Scientist: The target is a methyltransferase FkbM domain-containing protein from Bradyrhizobium nitroreducens.

Target sequence: MADRLTNLRNLGFRPNNILDVGAYVGRWTEVTRRIFPEAKFLMVEAQESKRELLNAIVAGARGQAQVDIALVGSTPGEATFYEMETGSSMYPEMTAVPRTKVTKQRTTIDEVVARNGIEQIDFAKLDVQGAELDVLAGGTKLLKTCELFLLEASVAPYNEGAPLIADVVAFMSQKGFRLFDLCEIKRARSTNFVLQVDLLFARSDRDMSRGWSPA

Starting minibinder sequence: MITSATRDGNELHVVFSNGAAAIISINEKEDVDDYEIEWFNVDSEEDKEKLREIIREFVEERR

The predicted pose of the binder on its target:
Amino acid sequence: MADRLTNLRNLGFRPNNILDVGAYVGRWTEVTRRIFPEAKFLMVEAQESKRELLNAIVAGARGQAQVDIALVGSTPGEATFYEMETGSSMYPEMTAVPRTKVTKQRTTIDEVVARNGIEQIDFAKLDVQGAELDVLAGGTKLLKTCELFLLEASVAPYNEGAPLIADVVAFMSQKGFRLFDLCEIKRARSTNFVLQVDLLFARSDRDMSRGWSPA
Amino acid sequence: MITSATRDGNELHVVFSNGAAAIISINEKEDVDDYEIEWFNVDSEEDKEKLREIIREFVEERR
């Protein structure tokens, strides 16, 4: 991942605002902010249980990062969400904590970006375990203005309802984006077949790879 | 001092009072000293070693 982001910097890419949707524990933002030290980051994560760790990441970033704990999708409304019980966050059992069904307010990514005082996102990563296209459906402004998207796509259909790579490429093509690079490939340990790929999309009319040679 | 600790599957997510944070990959078949640790907001190996001792005590008390 870091080598691919460094290649973008070396090509002259200089994003001002970067969006990390499905930030989890903030790993991608931590790697990426060192590569783009002048960029500002908005981390979006639905899980309340990640708030304390993400707050620590924000504090260590000294104004380079923000976090918004939010569930995002295609439209506002109430949604069912499976969340770790918050009562175990201070004294974790050495066994996995069960997730419980809760009702959360869903919003759109465009609303989250706006309420955090950001006019334009230049680079967006989406890793929301199959909800990527739903998030983008709520991101009409994001799709019109963002330069690069990094999207996780499944090749193996092991998650019911998750979009496959063909669906992701078709959606992004209809929005004026072309596949620019494959950043990470996850393979099954037992078979070495591809499970998932991180896809980098660029606007078709501003794709930096136009006219490159294989040498 | 640990101010927050959350287990998610095989990961332990820890925040320290000095603002450092860590993600510990737990394997109950291994020694605690062999757990992989990803560090945040801490740069020196000396500081990491001090924080690793705190993690070790935390985990050992709960085994």

Colleague: Every structure and every verdict on binding here comes from computation, not from measurement.

Scientist: What does Ile23→Arg do in the binder's third strand?

Colleague: It makes a far poorer predicted binder, so the starting sequence remains the working design. Ile23 lies against the target's Val25 and Leu53, whereas arginine trades Leu53 for Tyr24. The binder's Asp8 also loses contact with target Met84, and its Glu11 loses a salt bridge to target Arg27. A long, charged side chain probably suits this hydrophobic patch badly.

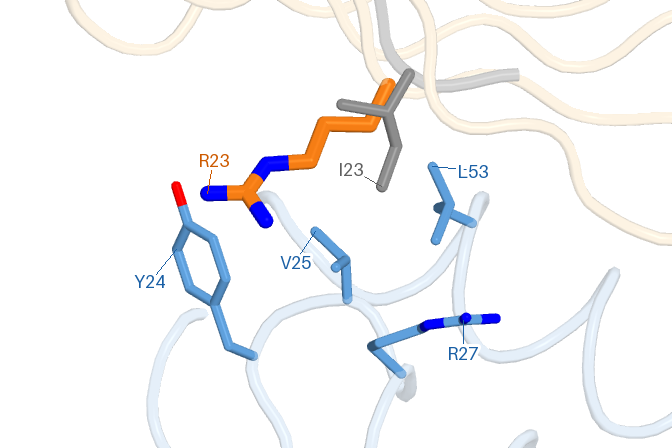
Ile23→Arg, with the old side chain in gray, the new one in orange, and target Tyr24, Val25, Arg27 and Leu53 in blue. The close-ups each come from a single predicted structure, whose polar contacts are dashed; a bond that most other predictions lack is treated as absent in the text.

Scientist: How about Ala5→Leu, in the first strand?

Colleague: That is expected to hurt, and alanine stays. The backbone of Ala5 hydrogen-bonds to the backbone of target Ser89. Leucine touches target Pro92 but lacks that bond, perhaps because making room for a larger side chain shifts the strand.

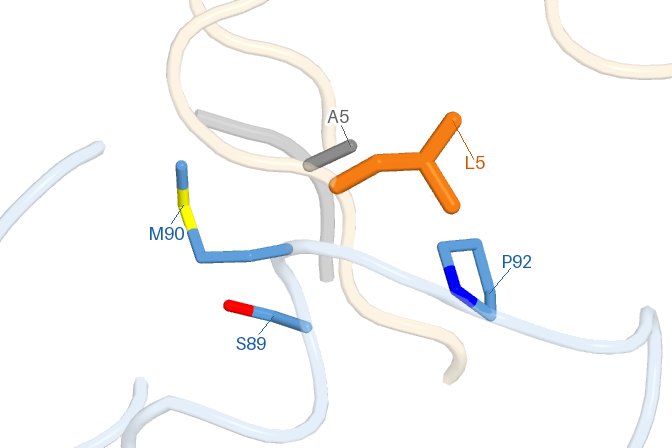
Ala5→Leu beside target Ser89, Met90 and Pro92.

Scientist: And His13→Phe, in the second strand?

Colleague: It is predicted to destabilize the complex, so it is dropped. Histidine sits among the target's Tyr24, Val25, Lys50 and Leu53. Phenylalanine keeps all but Tyr24, while the binder's Arg62 picks up target Pro92. The smaller, polar ring may be a closer match for this partly polar site.

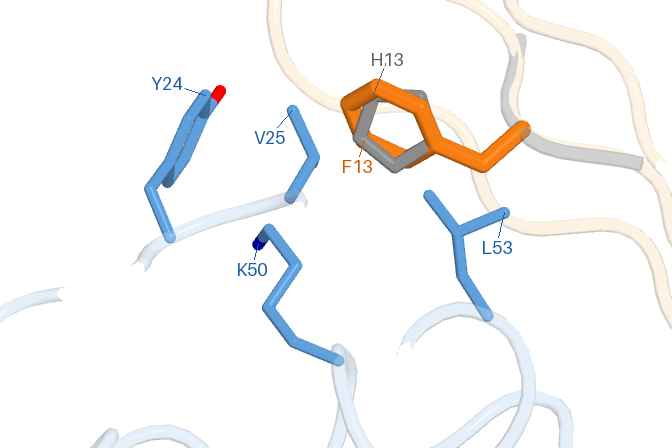
His13→Phe among target Tyr24, Val25, Lys50 and Leu53.

Scientist: What happens with Thr6→Val, in the first strand?

Colleague: This variant is a better predicted binder and becomes the working design. Threonine only grazes the target's Ser49 and Met84, while valine rests against target Tyr91, and the binder's Arg62 gains contact with target Pro92. Replacing a hydroxyl with a methyl preserves the branched shape that suits a strand, and plausibly offers the aromatic ring a more hydrophobic partner.

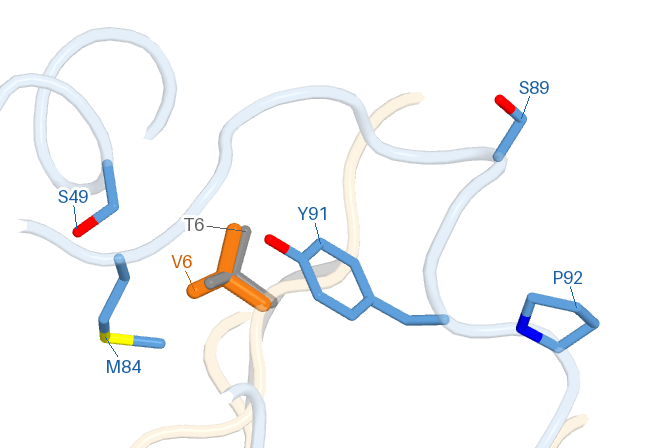
Thr6→Val with target Ser49, Met84, Tyr91 and Pro92.

Scientist: What about Leu12→Tyr, in the second strand?

Colleague: The mutation is predicted to be neutral and is not carried forward. Leucine touches target Met94, but tyrosine finds no consistent partner. The binder's Arg7 also loses its hydrogen bond to the Met94 backbone, and its Val59 loses contact with that residue. The contacts don't explain why these losses cost so little.

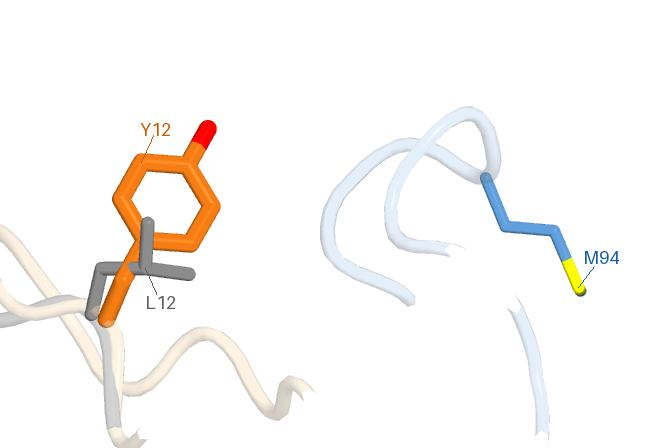
Leu12→Tyr near target Met94.

Scientist: How does Asp8→Glu fare in the first strand?

Colleague: It is predicted to be deleterious, so aspartate stays. Both acids form salt bridges with the target's Lys50 and Arg99, hydrogen-bond to its Tyr24 and touch its Met84. Glutamate also leans against Tyr24, but contacts disappear between binder Arg7 and target Ala96, and between binder Arg62 and target Pro92. Fitting in the extra methylene may nudge the rest of the binder.

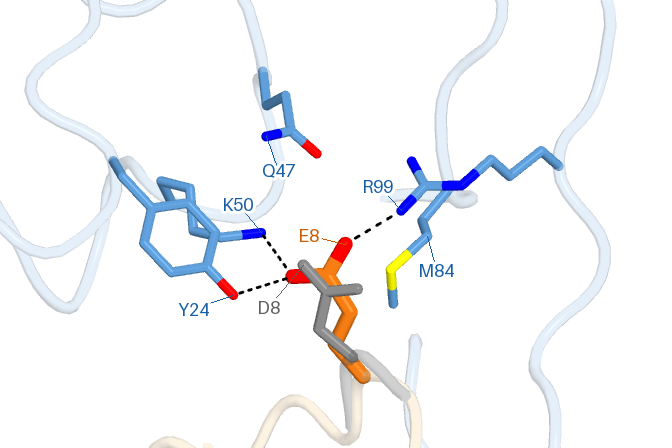
Asp8→Glu with target Tyr24, Lys50, Met84 and Arg99.

Scientist: On the same strand, what does Ser4→Ile do?

Colleague: Isoleucine is expected to hurt badly and is set aside. Like serine, it lies against target Glu52. Elsewhere, the binder's Asp8 and Ile23 gain contacts with target Tyr24 and Arg27 respectively, and its Arg7 loses target Ala96. Those shifts hardly account for so large an effect, though a bulky side chain may be difficult to fit beside Glu52.

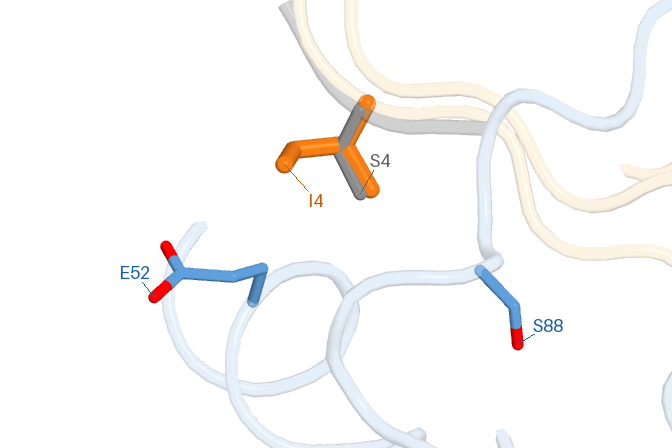
Ser4→Ile beside target Glu52 and Ser88.

Scientist: And a polar residue there, Ser4→Gln?

Colleague: That gives a much poorer predicted binder too, and serine remains. Glutamine adds a hydrogen bond to target Glu52, and some contacts appear elsewhere, but the binder's Val15 parts from target Ala56. With polar and hydrophobic replacements both faring badly, size looks like the problem, and a new hydrogen bond does not make up for it.

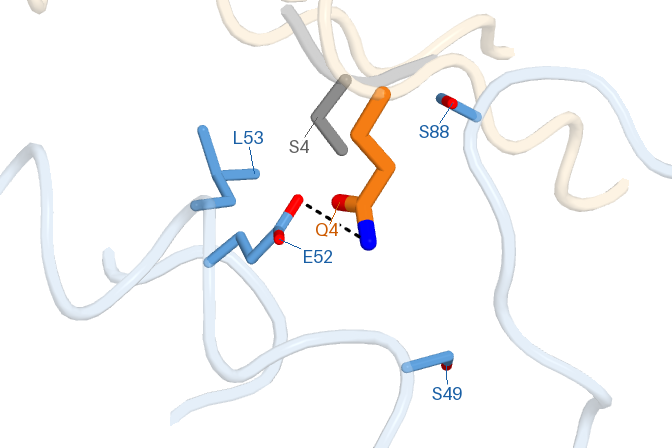
Ser4→Gln with target Ser49, Glu52, Leu53 and Ser88.

Scientist: What comes of Asp8→Trp?

Colleague: It is predicted to destabilize the complex greatly, leaving the working design unchanged. Tryptophan spreads across the target's Tyr24, Gln47, Lys50 and Met84, but gives up the salt bridges to Lys50 and Arg99 and the hydrogen bond to Tyr24. Other contacts go too, including that of binder His13 with target Val25. Aromatic surface seems a poor substitute for a compact acid beside these positive charges.

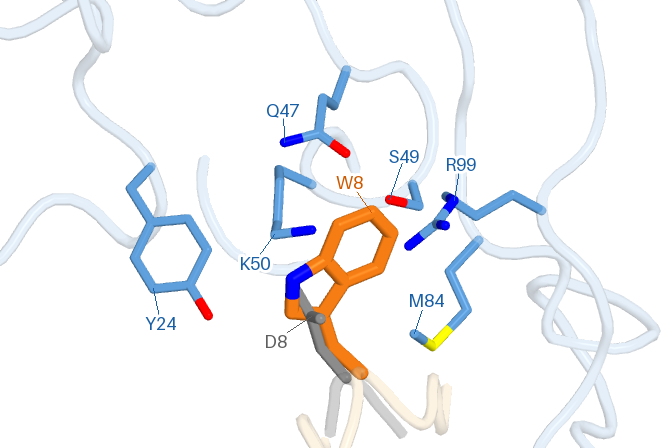
Asp8→Trp among target Tyr24, Gln47, Lys50, Met84 and Arg99.

Scientist: In the binder's helix, what about Val59→Leu?

Colleague: Predicted binding is about the same, so valine is retained. Valine rests against target Met94, which leucine only brushes. The binder's Val15 gains target Glu52 while its Arg62 loses target Pro92, and these changes may roughly cancel.

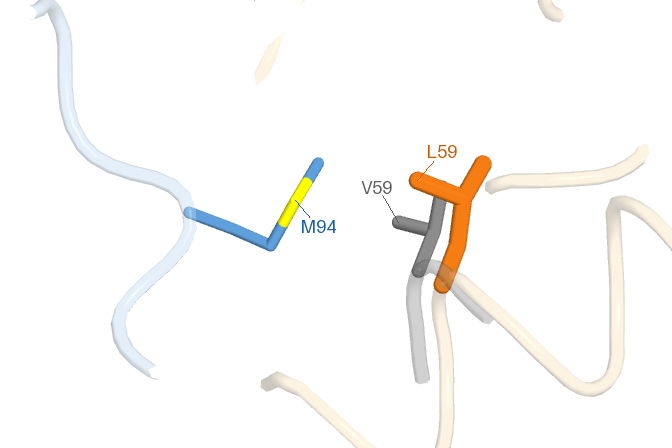
Val59→Leu near target Met94.

Scientist: What does Ile23→Val do in the third strand?

Colleague: It is predicted to be beneficial, and joins Val6 in the working design. Valine keeps the contact with target Val25 but no longer reaches Leu53. The hydrogen bond from binder Asp8 to target Tyr24 also goes, as does the salt bridge from binder Glu11 to target Arg27, so the contacts don't explain the gain. Taken with the arginine variant, it suggests that a compact hydrophobic residue fits most easily here.

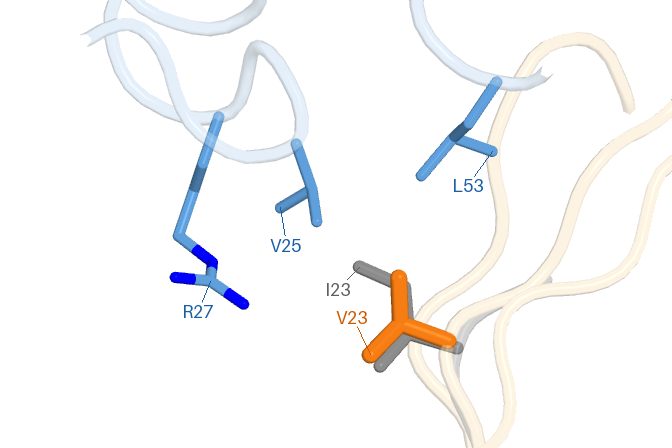
Ile23→Val with target Val25, Arg27 and Leu53.

Scientist: How does Leu12→Ala compare with that design?

Colleague: It is a poorer predicted binder, and leucine stays. In this background either residue only skims target Met94. With alanine, binder Arg7 even gains contact with Met94, and binder Asp8 recovers its hydrogen bond to target Tyr24. Since tyrosine is tolerated in the earlier background, bulk here may support the binder's own fold more than the interface.

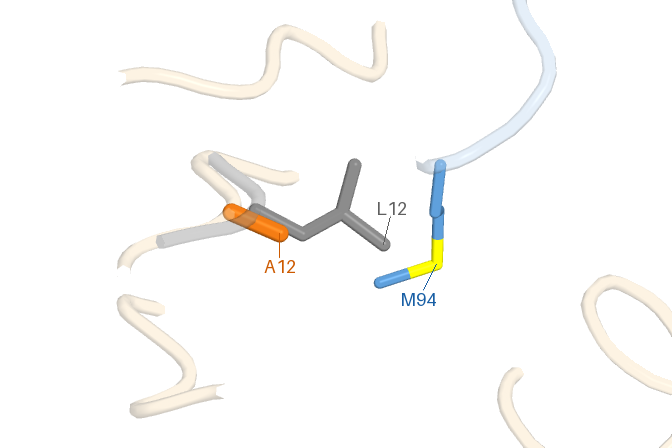
Leu12→Ala near target Met94.

Scientist: What about Ser4→Leu?

Colleague: Leucine is predicted to be strongly deleterious and is not kept. It touches the target's Leu53 as well as Glu52, and contacts form elsewhere, but Asn41, in a binder loop, loses its hydrogen bond to the backbone of target Ala56. As with isoleucine and glutamine, the likely trouble is bulk, which may alter how the binder sits on this target helix.

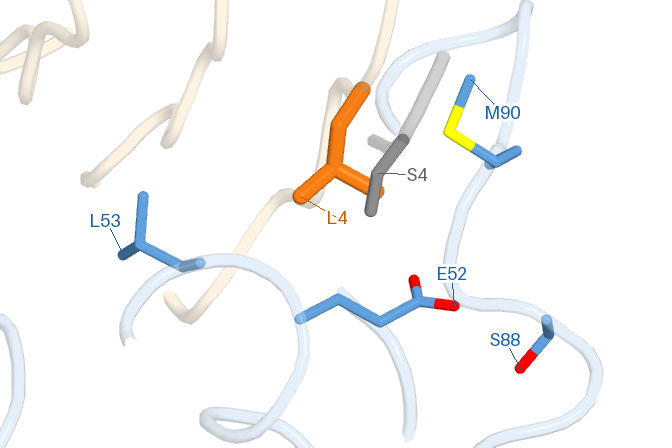
Ser4→Leu with target Glu52, Leu53, Ser88 and Met90.

Scientist: And Asp8→Glu, now that Val23 is present?

Colleague: Again it is expected to hurt, so aspartate remains. Either acid bridges to the target's Lys50 and Arg99 and touches its Met84, and the variant adds a contact between binder Ala5 and target Pro92. No lost contact accounts for the result, but seeing it in both backgrounds suggests that the acid's length matters.

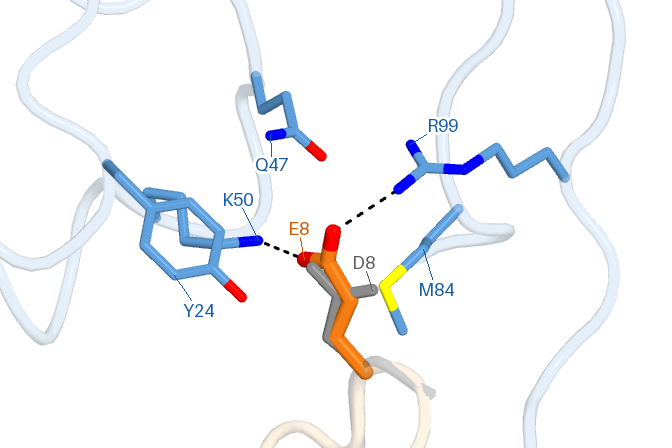
Asp8→Glu with target Tyr24, Gln47, Lys50, Met84 and Arg99.

Scientist: In the fourth strand, what does Glu38→Trp do?

Colleague: It is expected neither to help nor to hurt, and glutamate stays. Glu38 lies along target Arg27 and forms a salt bridge with it. Tryptophan loses the charge pairing but still touches Arg27 and reaches target Val31, so the added surface may compensate.

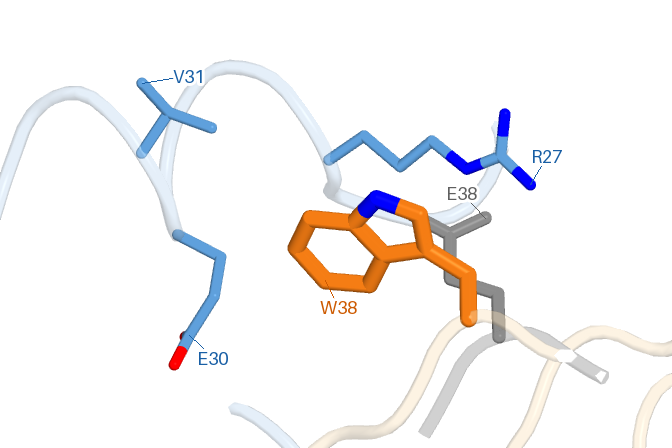
Glu38→Trp beside target Arg27, Glu30 and Val31.

Scientist: How does Val59→Leu fare in the current working design?

Colleague: Once more it is predicted to be neutral, and it is not adopted. Valine touches target Met94, whereas leucine has no lasting contact with the target. That particular contact appears to contribute little.

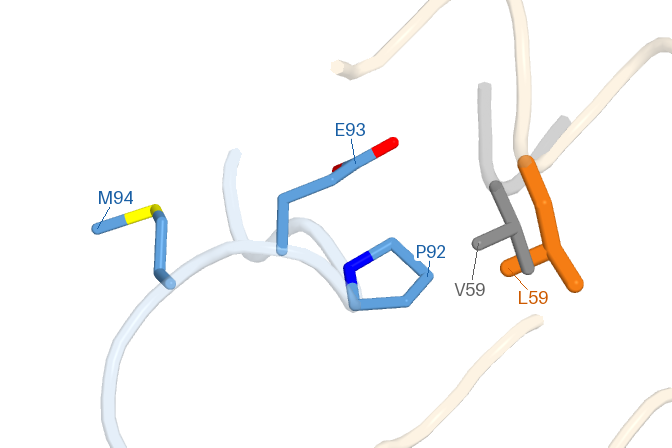
Val59→Leu near target Pro92, Glu93 and Met94.

Scientist: What happens with Phe40→Leu, in the fourth strand?

Colleague: The result is a far poorer predicted binder, so phenylalanine is kept. Both residues meet the target's Glu30 and Ile57, and binder Asp8 regains its hydrogen bond to target Tyr24, so the partners alone don't explain it. The broad, flat ring may cover this helical surface more fully than leucine can.

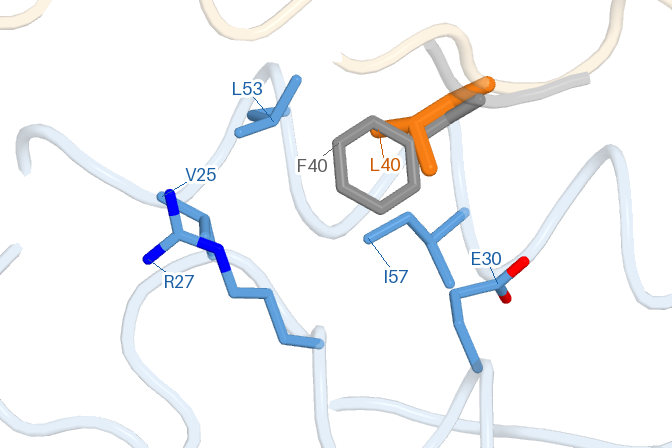
Phe40→Leu with target Val25, Glu30, Leu53 and Ile57.

Scientist: And Asp8→Gly?

Colleague: Glycine is predicted to destabilize the complex and is left out. With no side chain, it loses the salt bridges to the target's Lys50 and Arg99 and hardly reaches Met84, which probably explains the setback. The penalty is milder than tryptophan's in the earlier background, hinting that excess bulk adds to the cost of losing the charge.

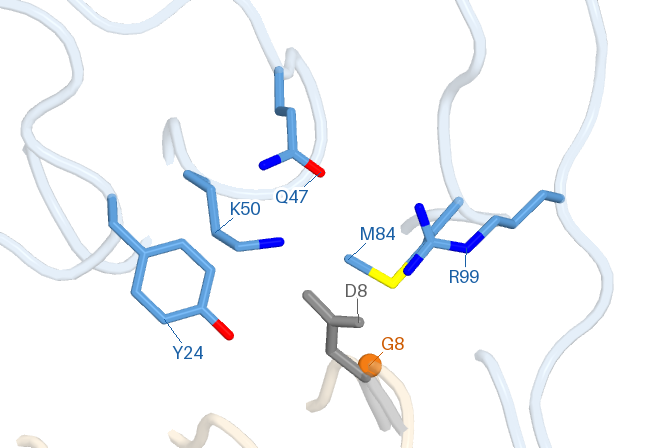
Asp8→Gly with target Tyr24, Lys50, Met84 and Arg99.

Scientist: Which design is best overall?

Colleague: The one carrying Thr6→Val/Ile23→Val, a far better predicted binder than the starting design, with a confidently modelled interface.

Final sequence: MITSAVRDGNELHVVFSNGAAAVISINEKEDVDDYEIEWFNVDSEEDKEKLREIIREFVEERR

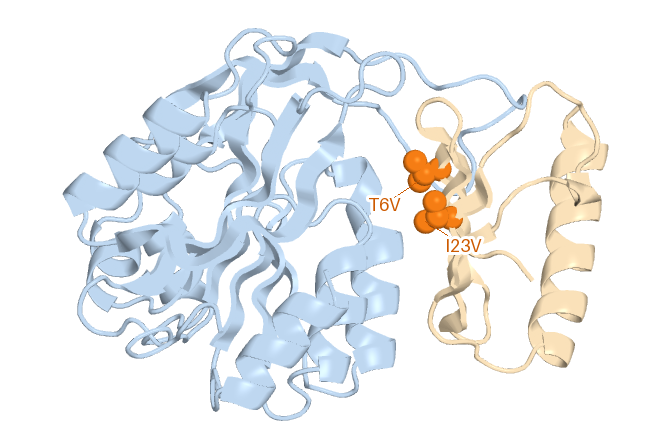
The whole final complex, with the target in pale blue, the binder in pale orange, and the Thr6→Val/Ile23→Val side chains as orange spheres.

Scientist: So what does this target want from a binder?

Colleague: The predictions favor compact hydrophobic side chains at binder positions 6 and 23, with valine near the target's Tyr91 and Val25 respectively. They favor a short acid, Asp8, for the target's Lys50 and Arg99, and a broad ring, Phe40, against its Glu30 and Ile57. Histidine is preferred to phenylalanine at binder position 13, among target Tyr24, Val25, Lys50 and Leu53. The binder's Arg7, Glu11, Val15, Asn41 and Arg62 also make modelled contacts, though no variant tests them directly.

Binder position 38 accepts tryptophan, position 59 leucine and position 12 tyrosine, each without predicted gain. The predictions argue against enlarging the binder's Ala5 or especially its Ser4, putting arginine at 23, lengthening or removing the acid at 8, trimming Leu12 to alanine, and exchanging the ring at 40 for leucine. Across this surface, they appear to favor side chains of fitting size over those that simply make more contacts.